Interviewer: The target is a type II toxin-antitoxin system RelE/ParE family toxin from Actinomycetota: MTTWSAEFYEDSNGKRPVEAWMQRLGSVEFEAMATAIEEVLQRQGLELAGTAWMKALGEGLFEFRVRHDASTIRALYSDSGASAPTIPAKILLRLFVHFHGQKVILLLHGYDKGRDDSARRQNKEIQEAHKRLRAWRIAKARAAKRKR

The starting nanobody, numbered sequentially along its chain, is: EVQLVESGGGLVQPGGSLRLSCAASGFTPNFSNVAWFRQAPGKEREGVSGIYIKTERPYYADSVKGRFTISSDNAKNTVYLQMNSLRPEDTAVYYCARIERINFNGFYPDKYDYWGKGTLVTVSS

Backbone model:
Amino acid sequence: MTTWSAEFYEDSNGKRPVEAWMQRLGSVEFEAMATAIEEVLQRQGLELAGTAWMKALGEGLFEFRVRHDASTIRALYSDSGASAPTIPAKILLRLFVHFHGQKVILLLHGYDKGRDDSARRQNKEIQEAHKRLRAWRIAKARAAKRKR
Amino acid sequence: EVQLVESGGGLVQPGGSLRLSCAASGFTPNFSNVAWFRQAPGKEREGVSGIYIKTERPYYADSVKGRFTISSDNAKNTVYLQMNSLRPEDTAVYYCARIERINFNGFYPDKYDYWGKGTLVTVSS
């Protein structure tokens, strides 16, 4: 079985915003996001579009929606047959991604909707993800021209 | 400087058990993934098991699921690999590796910054 690989978007200063964001998450949220990426996103990729896990936002941007804690995800999607969780945690995480290359998932922007679920906040985070995708495309095009 | 030292390898009969240790020194307080890799003679290095130090979340290669258990003792800066129900095909040099950042592609050796020298595990009847 061929899985998708995950790649952190890296800005012009060498910073990786999604990595930094995940480092700031609490352990429950970190484990939920990491498990969702490994057991769902990397295994299914673009096939998630149109499911509860993923919404297309246009221009090649997708919103990956994590609504389950890690133990629930393992019970439903892992081969291990993990036990049901004892106390499920409320998880409302969003990760904005772009699919490119040979099964590569570019991780652009993440936010915790559980702390502020207003439409204004959600639109701001979507705009940031689009901005990063445009920056990434410009940098990729410049790198391709320098190789000629 | 970060150093990784594996221990616990040896000779064991099929069905037996071994516990490997990976002791780290000079580590930074950043995020770390620690993984065990193994390499049998004439074969490519392959991933065995890994752990996210922050959450102690383990992950396993399919070939070892249910038989191997990875754990950490963060106070001692040590990661353990409990290997049960050992088979002859588990014979290899086992390496501990560490990366100081988040890594979802857990078993790509080129991503790991630090490596131990390895410990030999021989499973033979």
């Amino acid at each position: 079985m061929t899985t998708w690989s995950a790649e952190f978007y890296e800005d012009s200063n060498g910073k990786r915003p999604v990595e930094a964001w995940m480092q700031r998450l609490g352990s429950v949220e970190f484990e939920a996001m990491a498990t969702a990426i490994e057991e769902v996103l990397q295994r299914q990729g673009l096939e998630l579009a149109g499911t509860a896990w993923m919404k297309a936002l246009g221009e090649g941007l997708f919103e990956f929606r994590v609504r389950h804690d890690a133990s629930t995800i393992r019970a439903l999607y892992s081969d291990s047959g993990a036990s049901a969780p004892t106390i499920p945690a409320k998880i409302l995480l969003r990760l904005f991604v772009h699919f490119h290359g040979q099964k590569v998932i570019l991780l652009l922007h993440g936010y915790d909707k559980g702390r502020d679920d207003s439409a204004r906040r959600q639109n701001k985070e979507i705009q940031e993800a689009h901005k990063r995708l445009r920056a990434w495309r410009i940098a990729k095009a410049r790198a391709a021209k320098r190789k000629r | 400087e970060v150093q990784l030292v594996e221990s616990g390898g040896g000779l064991v009969q099929p069905g037996g058990s071994l516990r490997l240790s990976c002791a780290a020194s000079g580590f930074t307080p950043n995020f770390s993934n620690v993984a065990w890799f193994r390499q049998a003679p004439g074969k490519e290095r392959e991933g065995v098991s890994g752990i996210y130090i922050k959450t102690e979340r383990p992950y396993y290669a399919d070939s070892v699921k249910g038989r191997f258990t990875i754990s950490s003792d963060n106070a001692k800066n040590t990661v353990y690999l409990q290997m049960n129900s050992l088979r002859p095909e588990d014979t290899a040099v086992y390496y501990c590796a560490r990366i100081e950042r988040i890594n979802f592609n857990g078993f790509y050796p080129d991503k790991y910054d630090y490596w131990g020298k390895g410990t030999l595990v021989t499973v033979s009847s």

Designer: All structures and changes in binding here are computed, and none has been checked by measurement.

Interviewer: What does F31N+I53T+R101G do to the nanobody?

Designer: It comes out far ahead in the prediction and becomes the running best. In CDR1, N31 hydrogen-bonds to target Q23, where F31 only rested against it. In CDR3, glycine removes an arginine lying against target E19 and the like-charged R16. Position 53 makes no lasting contact either way. Binder Y52 trades its hydrogen bond to target E38 for one to Q23, and the backbone of binder F104 gains one to target Q42. Better polar pairing and separating the arginines may both help, but neither is isolated.

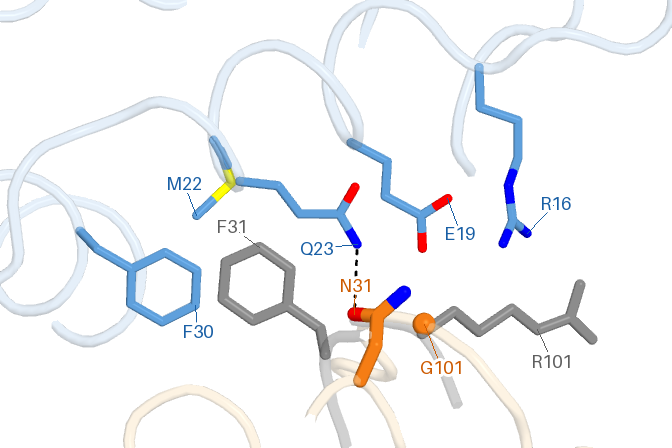
R101G and F31N near target R16, E19 and Q23, with old side chains gray, new ones orange and target residues blue. Throughout, dashed lines are the polar contacts of just the one model drawn; the text follows the consensus of the predictions, so the two can differ.

Interviewer: How about T55F+I102F+F104Q on that background?

Designer: That is predicted to be very harmful. In the running best, T55 touches target F30, I102 meets target F8, E19 and F30, and F104 sits in a largely hydrophobic pocket including target F8, M22, I37 and L107. The variant cannot be placed reliably, so crowding near F30 and a polar glutamine in the pocket are only plausible explanations.

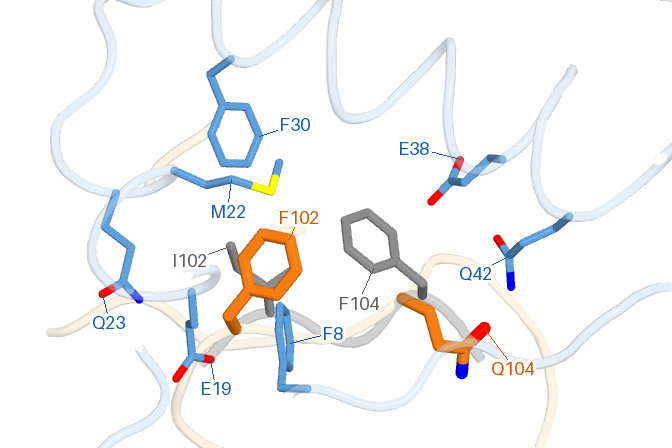
F104Q and I102F laid onto the earlier pose, near target F8, M22 and F30.

Interviewer: And N105M+Y108I, further along CDR3?

Designer: It falls far behind in the prediction, again without a trustworthy pose. Binder N105 hydrogen-bonds to target Q42 and the A6 backbone, while Y108 only grazes target T3. Methionine lacks asparagine's amide, which could account for the loss.

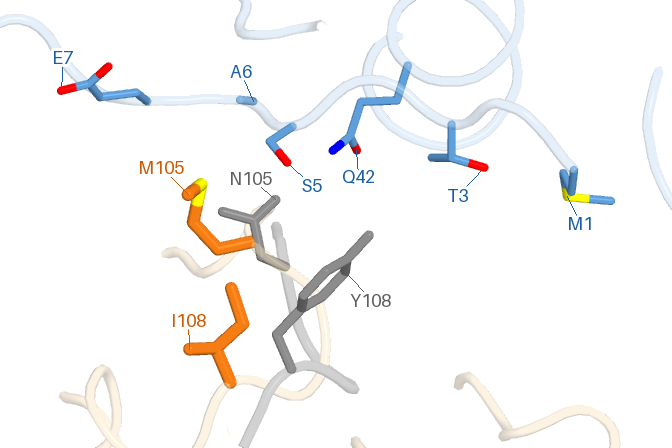
N105M and Y108I beside target T3, S5, A6 and Q42.

Interviewer: What happens with E56G+G106V?

Designer: The pair is predicted to be helpful and is carried forward. Neither position holds a steady contact with the target, before or after. Binder Y59, however, now lies against target E38 and hydrogen-bonds to it, so the benefit may come indirectly, through loop shape.

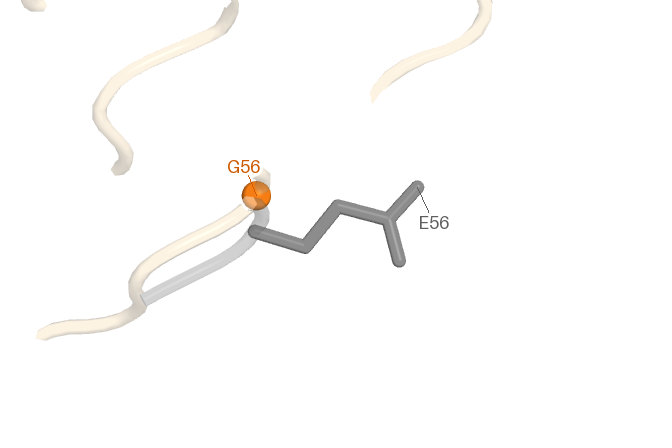
E56G, with no target residue close enough to be drawn.

Interviewer: How does F104E+Y108W fare?

Designer: It comes out behind in the prediction. Of the target pocket that F104 fills, glutamate packs against only I37, and a charge probably suits those nonpolar surroundings poorly. W108 leans on target T3 and S5 but gives up tyrosine's hydrogen bond to T3. Binder Y52 and Y59 also lose their hydrogen bonds.

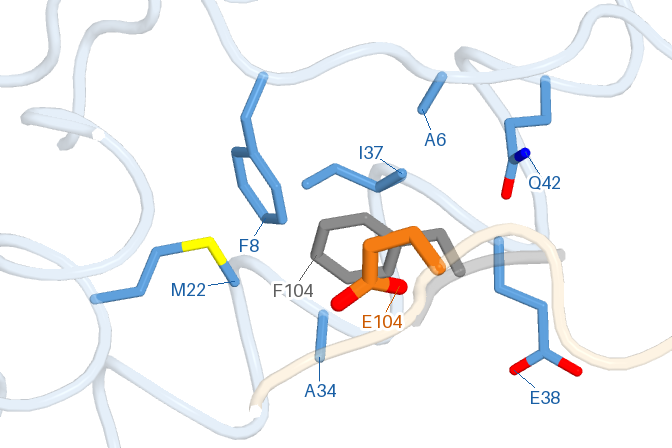
F104E among target F8, M22, I37 and Q42.

Interviewer: What about Y52M+F104P?

Designer: The prediction calls it harmful. In CDR2, M52 still touches target F30 but has no hydroxyl to bond with Q23. P104 reaches target A6 and F8 and makes a backbone hydrogen bond to Q42, yet loses M22, A34, I37, E38 and L107. Its small ring seems to leave the pocket underfilled.

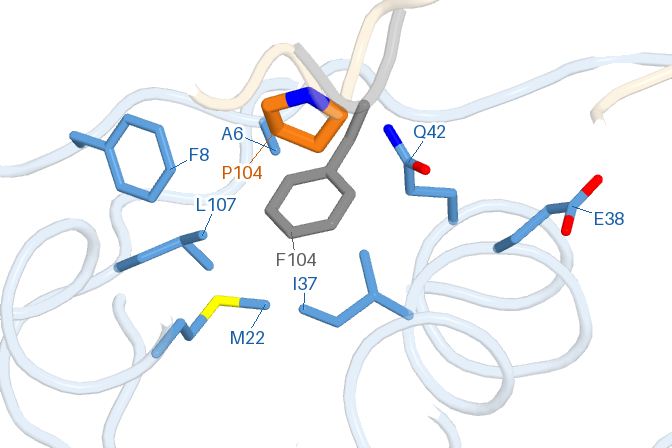
F104P among target A6, F8, M22, I37 and L107.

Interviewer: Where does Y52W+Y59N+G101T land?

Designer: Far behind in the prediction. W52 keeps contact with target F30 but drops the bond to Q23, and the shorter N59 scarcely reaches target E38, which Y59 bonds to. T101 adds a hydrogen bond to target E19, apparently too little compensation. No single mutation can take the blame.

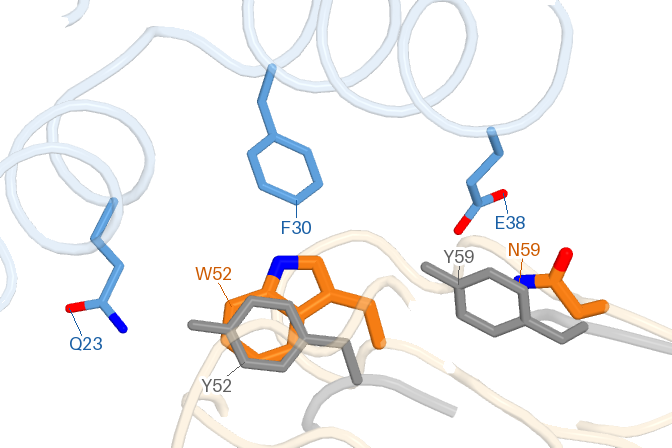
Y52W and Y59N near target Q23, F30 and E38.

Interviewer: And I102V+F104V+Y108F?

Designer: This variant is predicted to be strongly harmful. V102 adds contact with target M22 and Q23, but V104 loses target A6, A34, E38 and L107. F108 rests on target S5, without the bond to T3. Binder N31, Y52 and Y59 lose their hydrogen bonds too. A poorly filled pocket and a thinner polar network may both contribute.

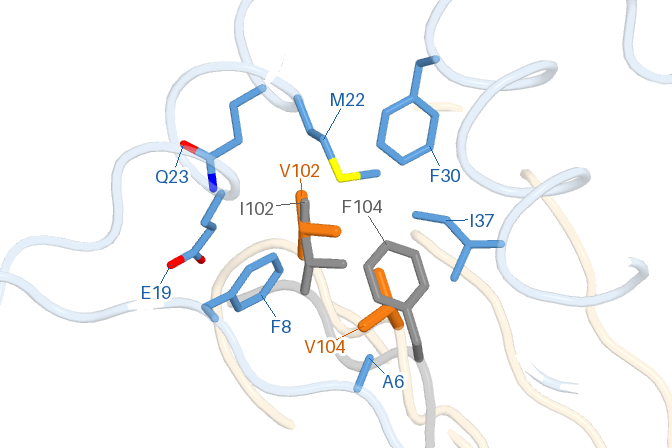
F104V and I102V near target F8, E19, M22 and I37.

Interviewer: What does Y52L+K54S do in CDR2?

Designer: It trails the running best in the prediction. Leucine preserves contact with target F30 but cannot bond to Q23, and serine loses lysine's faint touch on that glutamine. Binder N31 lets go of it as well, suggesting that hydrophobic contact alone does not replace tyrosine's role.

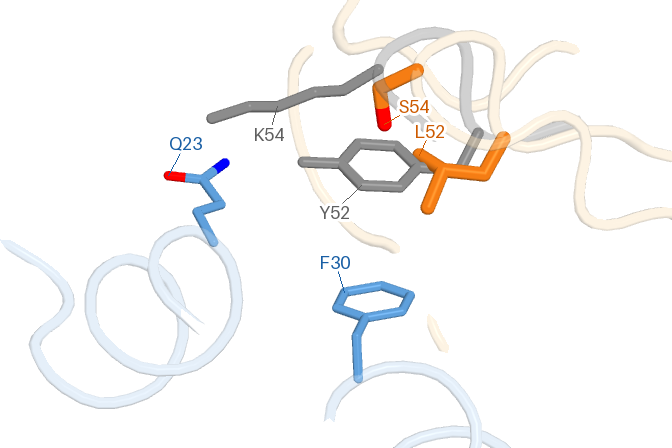
Y52L and K54S beside target Q23 and F30.

Interviewer: How about K54N+I102L+Y108D?

Designer: That combination is predicted to be harmful. L102 retains isoleucine's contacts and adds target Q23, while N54 and D108 have no stable partner, so the bond to target T3 disappears. Binder N31 and Y52 stop bonding to target Q23, and Y52 replaces Y59 in bonding to target E38. This rearrangement may matter more than the leucine.

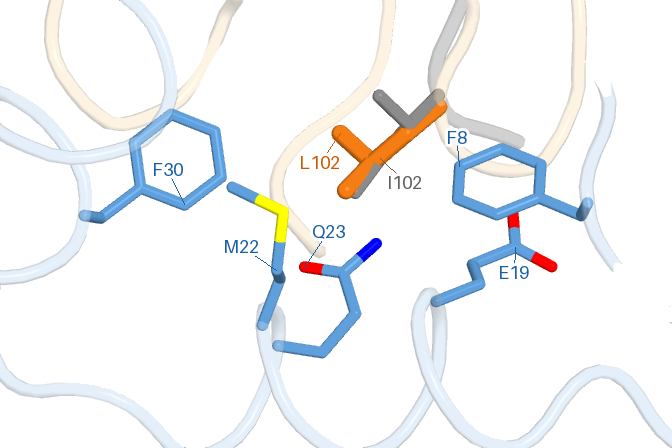
I102L among target F8, E19, Q23 and F30.

Interviewer: What comes of N33T+I99V?

Designer: It comes out ahead in the prediction and is the new running best. Both positions, in CDR1 and CDR3 respectively, lack steady target contact before and after. The contacts do not explain this gain.

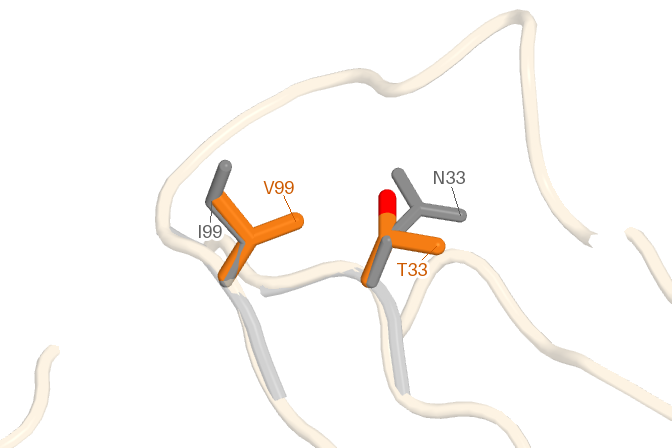
N33T and I99V, with no target residue near enough to appear.

Interviewer: From there, what does Y59N+I102L+Y108D give?

Designer: It is predicted to be helpful, and all three mutations are kept. N59 maintains the hydrogen bond to target E38, L102 adds packing against target M22, and D108 gives up only a slight touch on target T3. Binder N105 gains a bond to target S5 and contact with A6. Each mutation appears earlier in a losing variant, so the accompanying mutations and background seem to matter.

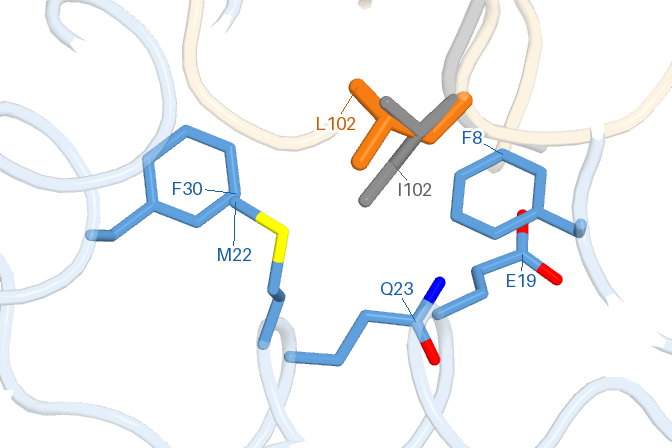
I102L among target F8, E19, M22 and F30.

Interviewer: And Y52D+F104Y+K111G?

Designer: The prediction puts it far behind, with no dependable pose. Aspartate removes the ring spanning target Q23 and F30, tyrosine would bring a hydroxyl into the hydrophobic pocket, and glycine removes a lysine that just brushes target S5. The first two look likelier causes, though that is inference.

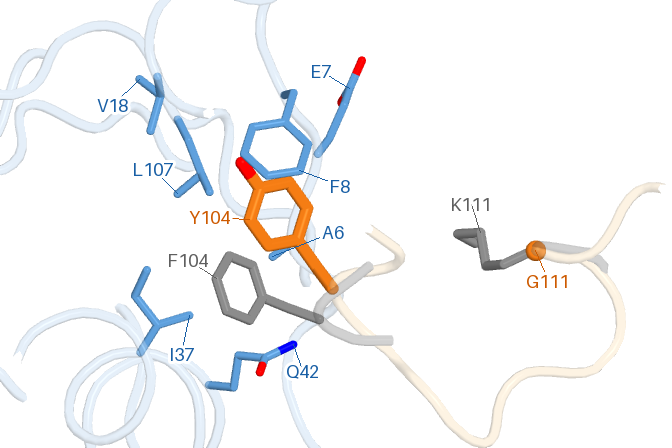
F104Y and K111G laid onto the earlier pose, near target A6, F8, I37 and L107.

Interviewer: How does N31R+L102Q compare?

Designer: It is predicted to be very harmful. R31 finds no steady partner, forfeiting the bond to target Q23. Q102 keeps its backbone bond to target E19 and still meets F8 and F30, but no longer packs against E19 or M22. A polar amide probably fits this greasy patch less well than leucine.

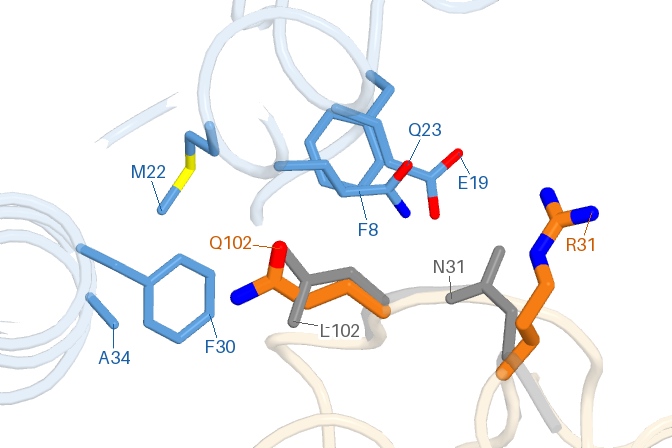
L102Q and N31R near target F8, E19, M22 and Q23.

Interviewer: What about R57P+G101V+L102P?

Designer: It comes out far behind in the prediction, and its placement is uncertain. Binder R57 forms salt bridges with target E31 and E38 and a hydrogen bond to T35, which proline's side chain cannot supply. P102 has no backbone NH, which could break the bond to target E19, and V101 adds bulk beside it. The prolines may also distort their loops.

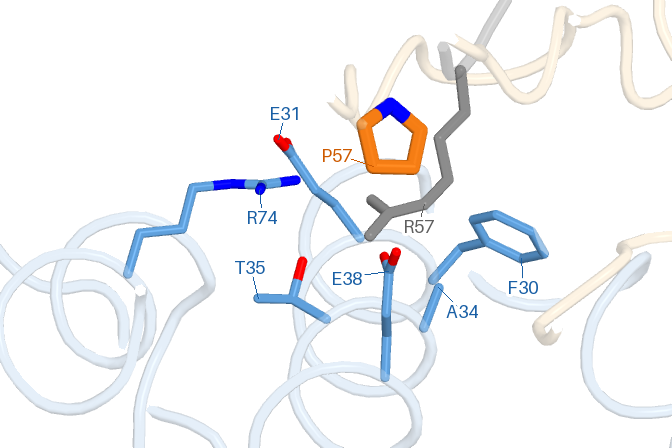
R57P near target E31, T35, E38 and R74.

Interviewer: And T55S+G101K+N105D?

Designer: It is predicted to be harmless but about level, so the running best stays. S55 still touches target F30, and D105 keeps the bonds to target Q42 and the A6 backbone, though not to S5. K101 lies against target R16, so a positive charge there is not necessarily costly. Binder N31 and the F104 backbone lose their hydrogen bonds, while binder K54 and R57 gain packing. These effects may cancel.

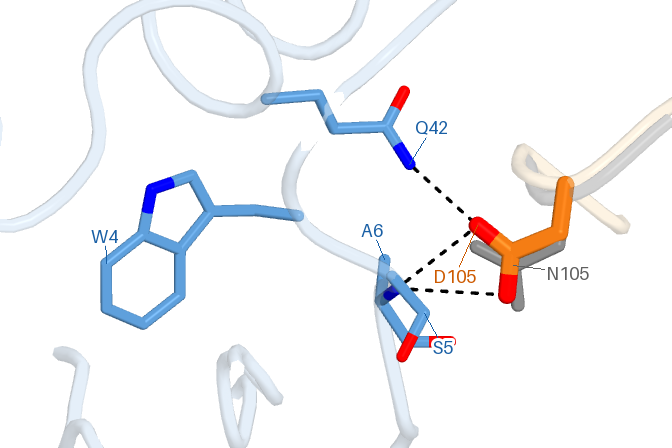
N105D beside target W4, S5, A6 and Q42.

Interviewer: Which design is best overall?

Designer: The one carrying F31N+N33T+I53T+E56G+Y59N+I99V+R101G+I102L+G106V+Y108D. It has a confidently modelled interface and comes out far ahead of the start in the prediction: EVQLVESGGGLVQPGGSLRLSCAASGFTPNNSTVAWFRQAPGKEREGVSGIYTKTGRPNYADSVKGRFTISSDNAKNTVYLQMNSLRPEDTAVYYCARVEGLNFNVFDPDKYDYWGKGTLVTVSS

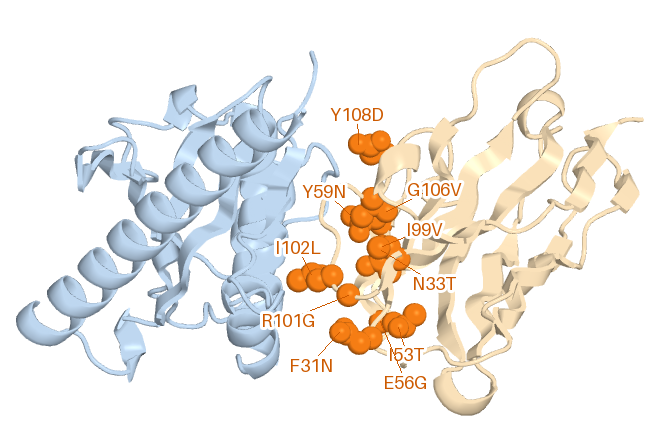
The whole final complex, with the target pale blue, the binder pale orange and side chains that differ from the start as orange spheres.

Interviewer: What does this target want from a binder?

Designer: The predictions favor a hydrophobic center in CDR3: phenylalanine at 104, filling the pocket of target F8, M22, A34, I37 and L107, and leucine or isoleucine at 102, against target F8 and F30 with its backbone bonded to E19.

Around it they favor matched polar groups: N31 and Y52 for target Q23, R57 for target E31, T35 and E38, asparagine or tyrosine at 59 for target E38, and asparagine at 105 for target S5, A6 and Q42. Aspartate at 105 appears tolerated, as does serine in place of threonine at 55, beside target F30.

They disfavor variants with smaller or more polar residues at 104, replacements of Y52, glutamine at 102, methionine at 105, or proline at 57 and 102. Those mutations all come in combinations, so each warning is an inference, best supported at 52 and 104, where every variant with a replacement is predicted to bind less well.